# Fitting a minibinder to a Clostridium exonuclease

This site on the single-stranded DNA-specific exonuclease of Clostridium mixes hydrophobic side chains with charged groups and exposed loop backbone. A binder must cover the greasy surface while compensating any polar group it takes out of water. The binding outcomes here rest on computed assessments of predicted structures, and neither is measured.

Target sequence: MEIIEENVHYLKQLKFHNPFFMDGMQKAIDKVVKAVNNREKIIIYGYSDVDSIYGISILFLLLKYLNADVEYFIPDDMDEEYRISSESLKDYIRYLGADLLITVGCGSNSKKEIILAKQLGMEVIITDYHEIYEDCKQAILINPNKKFCKYPFKYLSAAGIAFKFCEAISMYYKIKGVYKYIDLAMLGTISSKFPIKEENRTIVDVGLEHLAATNNYGIKALIKINRFKEFNEGMAVKLVESVISTKSVVGRIDNARIAVELFTTHDSYRALQIAKYLNKEVLKK

Starting binder, 64 residues: DELEELEEAYENAIDAYEDFVEAYEKVSSSDDPSPDDKFDLLDAYIFLVFYVEQFAMKLSKFLS

Predicted starting complex, target first:
């Protein structure tokens, strides 16, 4: 009886918002569902920063679970304005046969590049948090900072937004288990610059509760090699830093694609191999 | 049509409620519920809240 009342009270205190309150979410889900059902090629596009790596990993895991034709692309060069790279579109992504481009943590101010992607035959969905200073009607923009967006919380990280996007996809398909990715969302959120309050506090608190019992083979491998015994925010940061340096963006580019493999593999032996490799690389400095 | 959408929203909310009750009973009947059962309860709760909101919204539209 006491446990029952405590569980209901706990659930009611969680500050998770309906993902469809993000402006454009329903239209974005319609595009994703079309691409999944028609086996259209989906490319997840994001940069090599820590937050984006987790956001890319979350979205990739869900789309693979849905048996989508999905790949991810992390450009070699960082754009200071977090724009989509025209060269990446023309020289690489087009030749992958991309039908749908979904960004993680970038693309809010990429009007020229979005127009180019559409000319090349791609539909574009932007998931991002950056301040918006361009008006682009050619893509669906999922960004809580969008003018007139009614989403109650404005400080989601790239991983947080990717998680909410995956939540919306899961609600469409009526599939359970999306909250098993909350640990990745927490790791991205704590690695971001955003304040840990309101919905971010909920992501972090729920993610920490589930971290020790994670279903992610990459996270399991990191827990094992670091011999973590207790899980608080500080230890979660150390878990991230054991394979991804948060102090140098340039140094992470070479290992960003391998880090996404770490967090998306379903092979526990491969996960342990990658975790040891990346941990050794970080220790070399 | 609006009536069909309302009926579907109702059925989805009922299904989500039943899933939540099942997940809740599983956790509540155990002294040491598994992590998977706790995940299932969280998922079921979030889905319940979502589908109840969808039904309420469709009902309001239908009645307006």
């Amino acid at each position: 009886m006491e446990i029952i009342e405590e569980n209901v009270h706990y659930l009611k205190q969680l500050k998770f918002h309906n993902p469809f309150f993000m402006d454009g979410m329903q239209k974005a889900i319609d595009k994703v569902v079309k691409a999944v059902n028609n086996r259209e090629k989906i490319i997840i596009y994001g940069y090599s920063d820590v937050d984006s790596i987790y956001g890319i990993s979350i979205l990739f895991l869900l789309l693979k679970y849905l048996n989508a034709d999905v790949e991810y692309f992390i450009p070699d060069d960082m754009d200071e304005e977090y724009r989509i790279s025209s060269e990446s579109l023309k020289d690489y992504i087009r030749y992958l046969g991309a039908d749908l481009l979904i960004t993680v943590g970038c693309g809010s101010n990429s009007k020229k590049e979005i127009i180019l992607a559409k000319q090349l035959g791609m539909e574009v969905i932007i998931t991002d948090y950056h301040e918006i200073y361009e008006d682009c009607k050619q893509a669906i923009l999922i960004n809580p900072n969008k003018k007139f967006c009614k989403y109650p919380f404005k400080y989601l990280s790239a991983a947080g937004i990717a998680f909410k996007f995956c939540e919306a996809i899961s609600m469409y398909y009526k599939i359970k288990g999306v909250y098993k990715y909350i640990d990745l969302a927490m790791l991205g959120t704590i690695s971001s610059k955003f304040p840990i309050k309101e919905e971010n506090r909920t992501i972090v608190d729920v993610g920490l509760e589930h971290l020790a019992a994670t279903n992610n083979y990459g996270i399991k491998a990191l827990i094992k090699i670091n011999r973590f015994k207790e899980f608080n925010e500080g230890m979660a940061v150390k878990l991230v830093e054991s394979v991804i340096s948060t102090k140098s963006v340039v140094g992470r580019i070479d290992n960003a694609r391998i880090a996404v493999e770490l967090f998306t593999t379903h092979d526990s032996y491969r996960a342990l191999q990658i975790a040891k490799y990346l941990n050794k690389e970080v220790l070399k400095k | 049509d609006e009536l069909e959408e309302l009926e579907e929203a109702y059925e989805n909310a009922i299904d989500a409620y039943e899933d939540f009750v099942e997940a809740y009973e599983k956790v509540s009947s155990s002294d040491d519920p598994s992590p998977d059962d706790k995940f299932d309860l969280l998922d079921a709760y979030i889905f319940l809240v979502f589908y109840v909101e969808q039904f309420a919204m469709k009902l309001s539209k239908f009645l307006s």

Each round alters the incumbent, the best binder so far. Substitutions lie in the binder's second helix unless noted.

## Round 1: D36A, Y45F, F50D

Binder Asp36 grazes target Asn215, Tyr45 rests on Leu11, and Phe50 covers Asn18, Phe20 and Met171. When these substitutions enter the incumbent, predicted binding declines sharply. No reliable pose emerges, so contacts cannot explain the loss. The starting design stays.

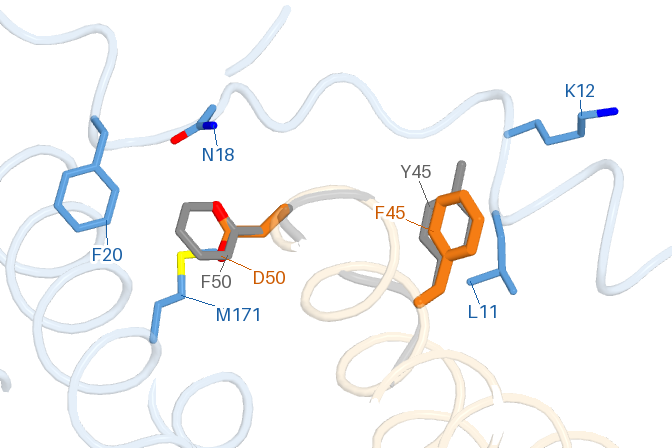
F50D and Y45F, overlaid on the earlier pose near target Leu11, Phe20 and Met171, with old side chains gray, new ones orange and target residues blue. Here and below, any dashes link polar atoms that lie close in one sampled model; the text counts only contacts that most of the models share.

## Round 2: I46H

Binder Ile46 lies against target Phe16 and Tyr179. With I46H, the modelled association seems to deteriorate, and isoleucine stays. Histidine keeps both contacts and hydrogen-bonds to Tyr179, but that bond may not repay burying a polar ring.

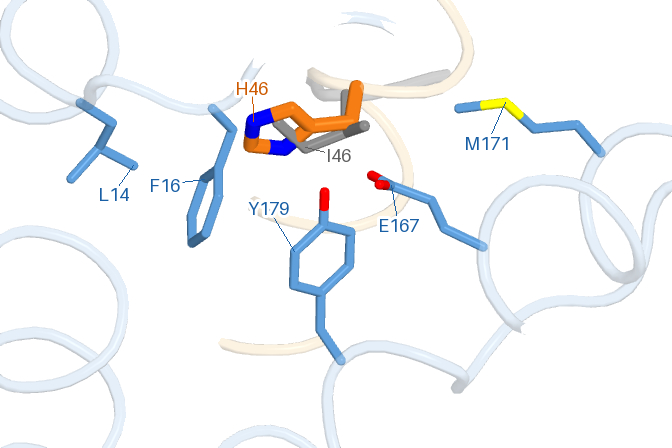
I46H beside target Phe16 and Tyr179.

## Round 3: L42I

Binder Leu42 touches target Tyr179. Swapped into the incumbent, L42I hardly alters predicted binding and is not kept. Isoleucine meets target Tyr10 and Leu14 instead, apparently an even exchange of hydrophobic contacts.

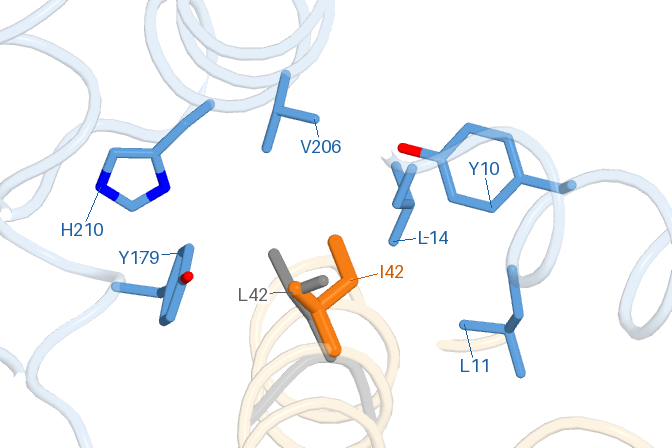
L42I among target Tyr10, Leu14 and Tyr179.

## Round 4: F39M, L41Y, F50Y

Binder Phe39 contacts target Tyr179, Lys180 and His210, Leu41 meets Leu11, and Phe50 covers Asn18, Phe20 and Met171. Versus the incumbent, this variant is predicted to be much the weaker binder, and is dropped. Met39 loses target Lys180, Tyr50 loses Asn18, and Tyr41 keeps Leu11. Binder Asp43 and the first helix also lose contacts, suggesting a broadly disturbed fit.

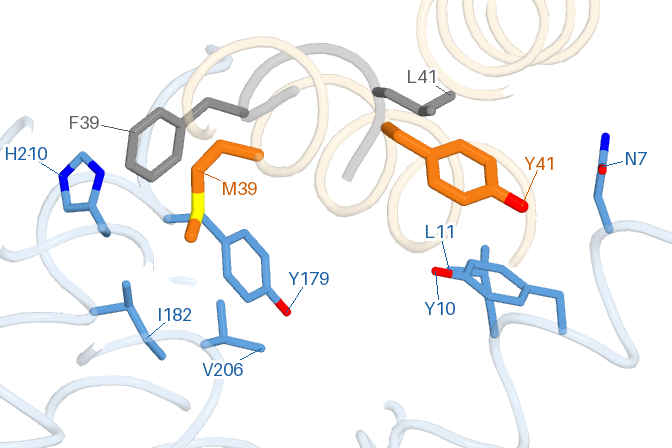
F39M and L41Y near target Leu11, Tyr179 and His210.

## Round 5: I46G, F50W

Binder Ile46 sits against target Phe16 and Tyr179, a turn from where Phe50 meets Asn18, Phe20 and Met171. When both substitutions are introduced, computed binding falls steeply, and the incumbent stands. There is no trustworthy pose to inspect. Glycine may destabilize the helix, or tryptophan may crowd the site.

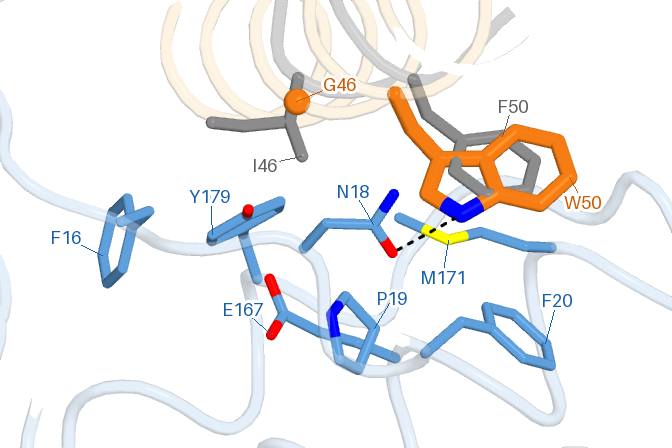
I46G and F50W near target Phe16, Phe20 and Tyr179.

## Round 6: F50N

Binder Phe50, over target Asn18, Phe20 and Met171, now changes alone. With F50N, the predicted association improves greatly, making this the incumbent. Asn50 still touches Asn18 and Met171, and hydrogen-bonds to target Glu167 and, through its own backbone, to Asn18. Binder Asp43 gains a bond to the backbone of target Val178.

A small neutral amide probably suits this partly polar spot better than a ring. The similarly sized aspartate of round 1 would instead bring negative charge toward Glu167.

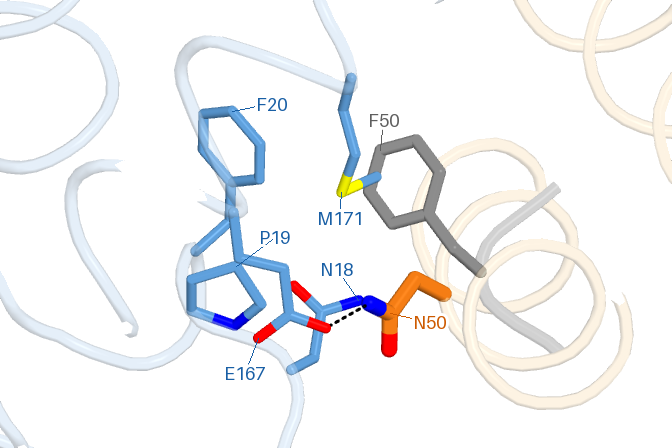
F50N beside target Asn18, Glu167 and Met171.

## Round 7: D43T

Binder Asp43 hydrogen-bonds to the backbone of target Gly177, Val178 and Tyr179. Swapped in, D43T leaves predicted binding about level and is not adopted. Threonine touches Tyr179 but loses those bonds. A smaller cost of shedding water may compensate, as may binder Phe47's added contacts with target Lys174, Ile175 and Lys176.

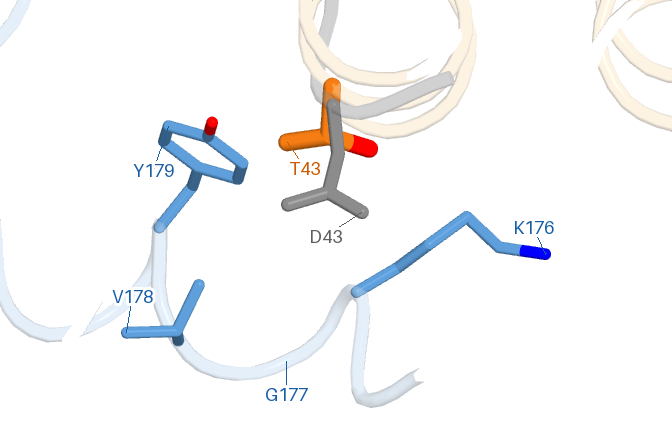
D43T beside target Gly177, Val178 and Tyr179.

## Round 8: I46W, Y51L

Binder Ile46 contacts target Phe16 and Tyr179, while Tyr51 touches Met171 and bonds to its backbone. Versus the incumbent, this variant is expected to bind more weakly, and is set aside. Trp46 adds target Leu14, while Leu51 keeps Met171 without the bond. Either the bulk at 46 or the lost ring at 51 could be responsible.

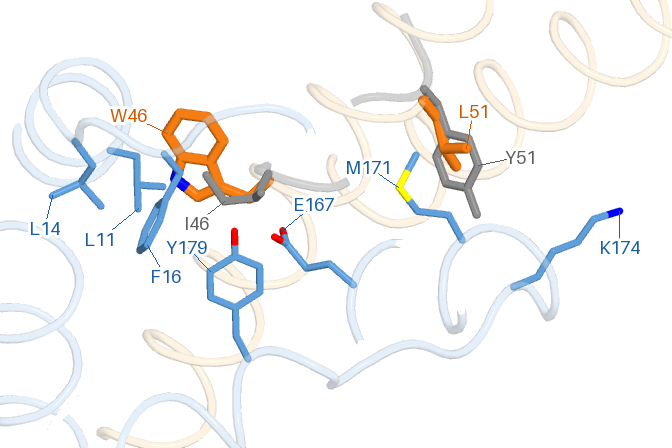
I46W and Y51L near target Leu14, Phe16, Met171 and Tyr179.

## Round 9: I46R, Y51F

The same binder pair changes again: Ile46 by target Phe16 and Tyr179, and Tyr51 by Met171. When I46R and Y51F are introduced, predicted binding improves, and both join the incumbent.

Arg46 keeps that packing, hydrogen-bonds to Tyr179 and forms a salt bridge with target Glu167, despite nearing the positive Lys164. Phe51 touches Met171 without a hydrogen bond. Arginine's flexible stem and charged tip plausibly suit this mixed surface, but neither substitution is tested alone.

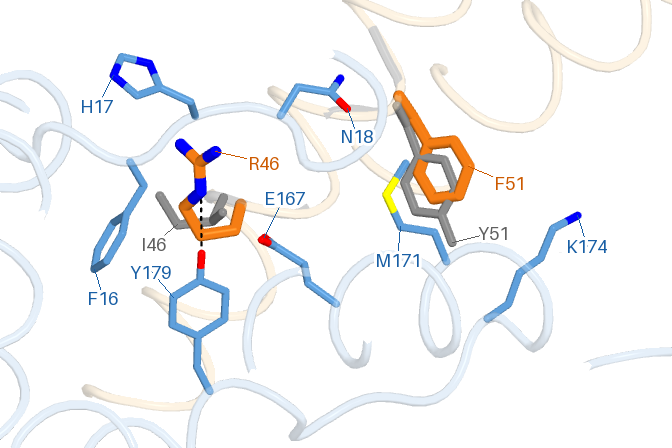
I46R and Y51F near target Phe16, Glu167, Met171 and Tyr179.

## Round 10: Y24L, P35A, R46T

Binder Tyr24, in the first helix, touches target Ile4 and Val8 and bonds to Ile4's backbone. Pro35 meets target Ala213, and Arg46 engages Phe16, Glu167 and Tyr179. With these substitutions, the modelled association seems to hold, and the incumbent stays.

Leu24 keeps the packing, Ala35 only brushes Ala213, and Thr46 retains just Tyr179. New first-helix contacts, including a bond from binder Ser28 to target Asn7, may offset the losses.

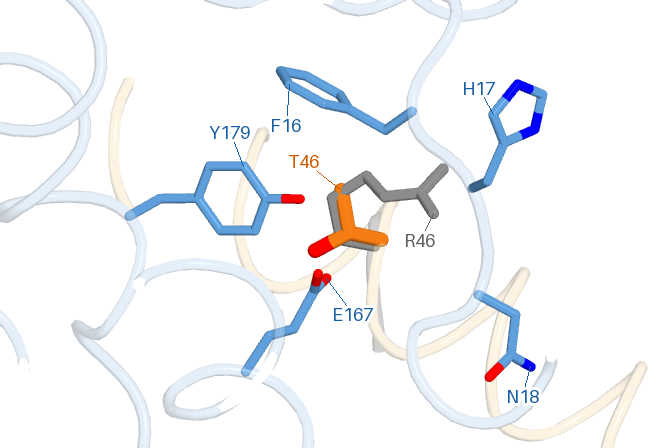
R46T near target Phe16, Glu167 and Tyr179.

## Round 11: R46F

Binder Arg46 runs past target Phe16 and Tyr179 to Glu167. Swapped into the incumbent, R46F impairs predicted binding and is discarded. Phenylalanine adds target Leu14 but forfeits the polar bonds. Since the threonine variant also lacks them, the ring's rigid bulk may be the greater problem.

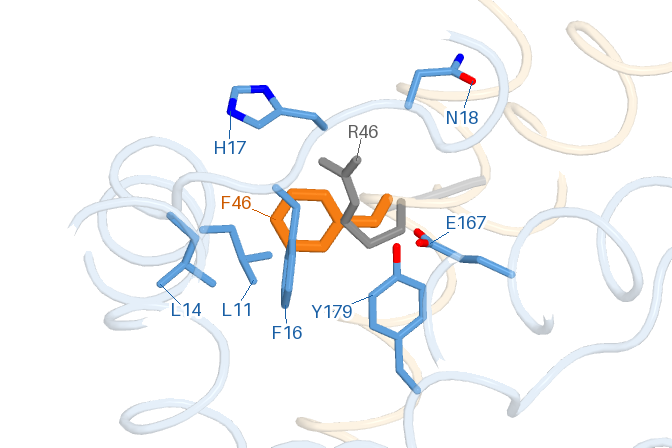
R46F among target Leu14, Phe16 and Tyr179.

## Round 12: S28R, L42G, F51H

Binder Ser28, in the first helix, touches target Ile4, Leu42 meets Leu11 and Tyr179, and Phe51 meets Met171. Versus the incumbent, this variant is computed to bind far more weakly, and is dropped. The pose shifts, and Arg28 and Gly42 make no lasting contact, though His51 keeps Met171. Removing the side chain at 42 may contribute, but its effect is not isolated.

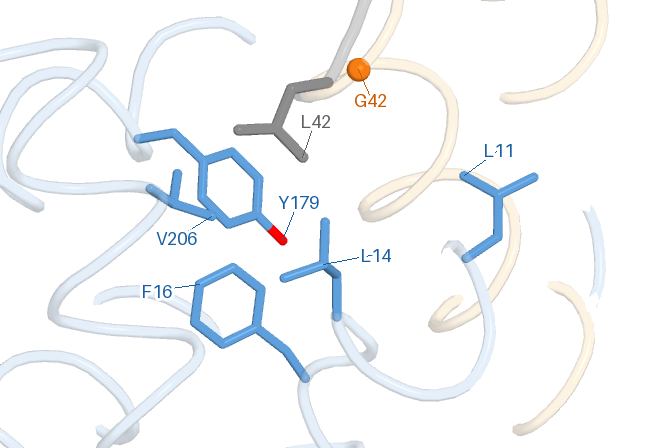
L42G near target Leu11, Leu14 and Tyr179.

## Round 13: D43E

Binder Asp43 touches target Lys176 and bonds to the backbone from Gly177 to Tyr179. When D43E is introduced, predicted binding holds steady, so aspartate stays. The longer glutamate preserves those bonds and adds packing against Tyr179, while binder Arg46 loses its polar links to Glu167 and Tyr179. Gains and losses may cancel.

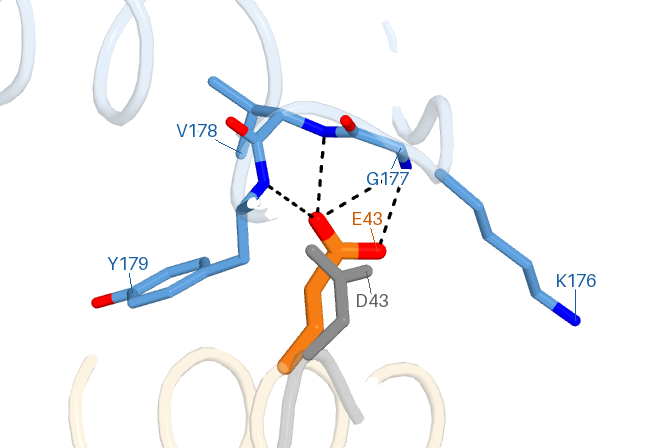
D43E along target Lys176 to Tyr179.

## Round 14: F39L, D43E, Q54L

Binder Phe39 now contacts target Ile182 and His210, Asp43 holds the backbone from Gly177 to Tyr179, and Gln54 touches Phe20. With these substitutions, the modelled association seems to improve, and all three are carried forward.

Leu39 meets target Tyr179, Lys180 and His210, Glu43 keeps the backbone bonds, and Leu54 offers Phe20 a nonpolar partner. Arg46 again loses its salt bridge. Because D43E alone is neutral, the gain probably involves one or both leucines, perhaps in concert with glutamate.

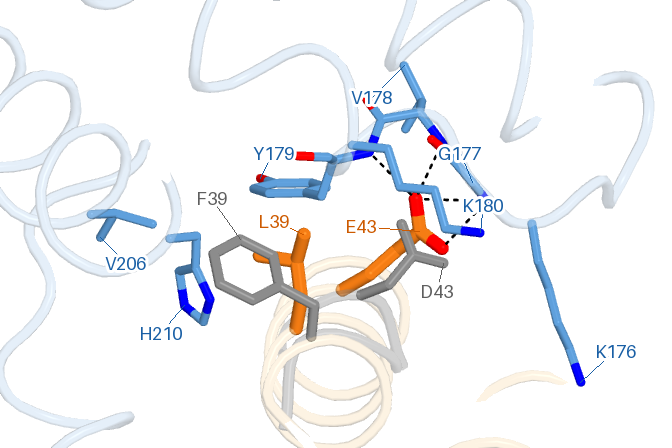
F39L and D43E near target Gly177, Tyr179, Lys180 and His210.

## Round 15: L42T

Binder Leu42 now nestles among target Leu11, Leu14, Tyr179 and Val206. Swapped in, L42T makes little difference to predicted binding and is not kept. Threonine retains only Tyr179, but a new salt bridge from binder Asp19 to target Lys176 may compensate.

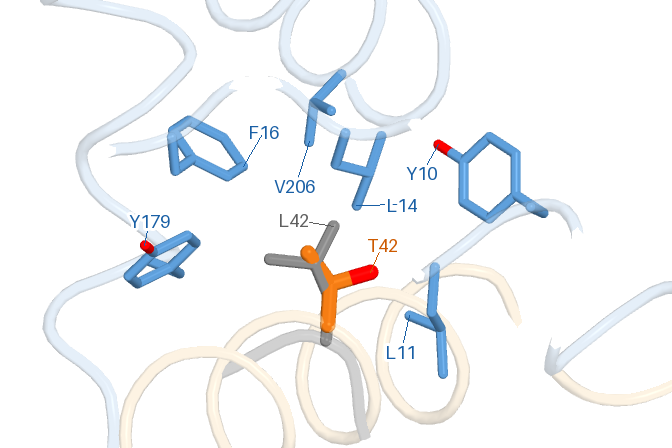
L42T among target Leu11, Leu14, Tyr179 and Val206.

## The design with F39L, D43E, I46R, F50N, Y51F and Q54L

The best design overall comes from round 14. It has a confidently modelled interface and is predicted to bind far better than the start.

Final sequence: DELEELEEAYENAIDAYEDFVEAYEKVSSSDDPSPDDKLDLLEAYRFLVNFVELFAMKLSKFLS

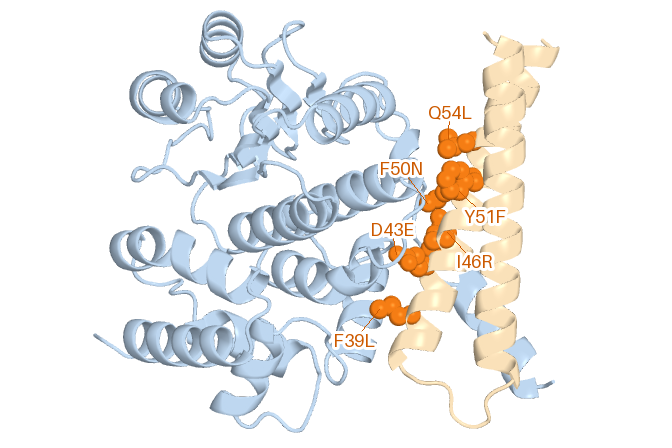
The final complex, with the target pale blue, the binder pale orange and side chains that differ from the start as orange spheres.

The predictions favor an interface carried mainly by the binder's second helix. Their clearest preference is for asparagine at position 50, bonding to target Asn18 and Glu167. Around it, they favor nonpolar cover: binder Leu39 and Leu42 against target Tyr179, Phe47 and Phe51 against Met171, and Leu54 against Phe20, although the individual contributions are unresolved.

At binder position 46, flexible arginine packs against target Phe16 and Tyr179, and its salt bridge appears dispensable. At 43, either acidic residue bonds to the target backbone, though threonine does about as well. Position 42 tolerates isoleucine or threonine.

The predictions disfavor rings at 46. Glycine at 42 or 46, and aspartate or larger aromatics at 50, also look best avoided, though that evidence comes only from combined substitutions.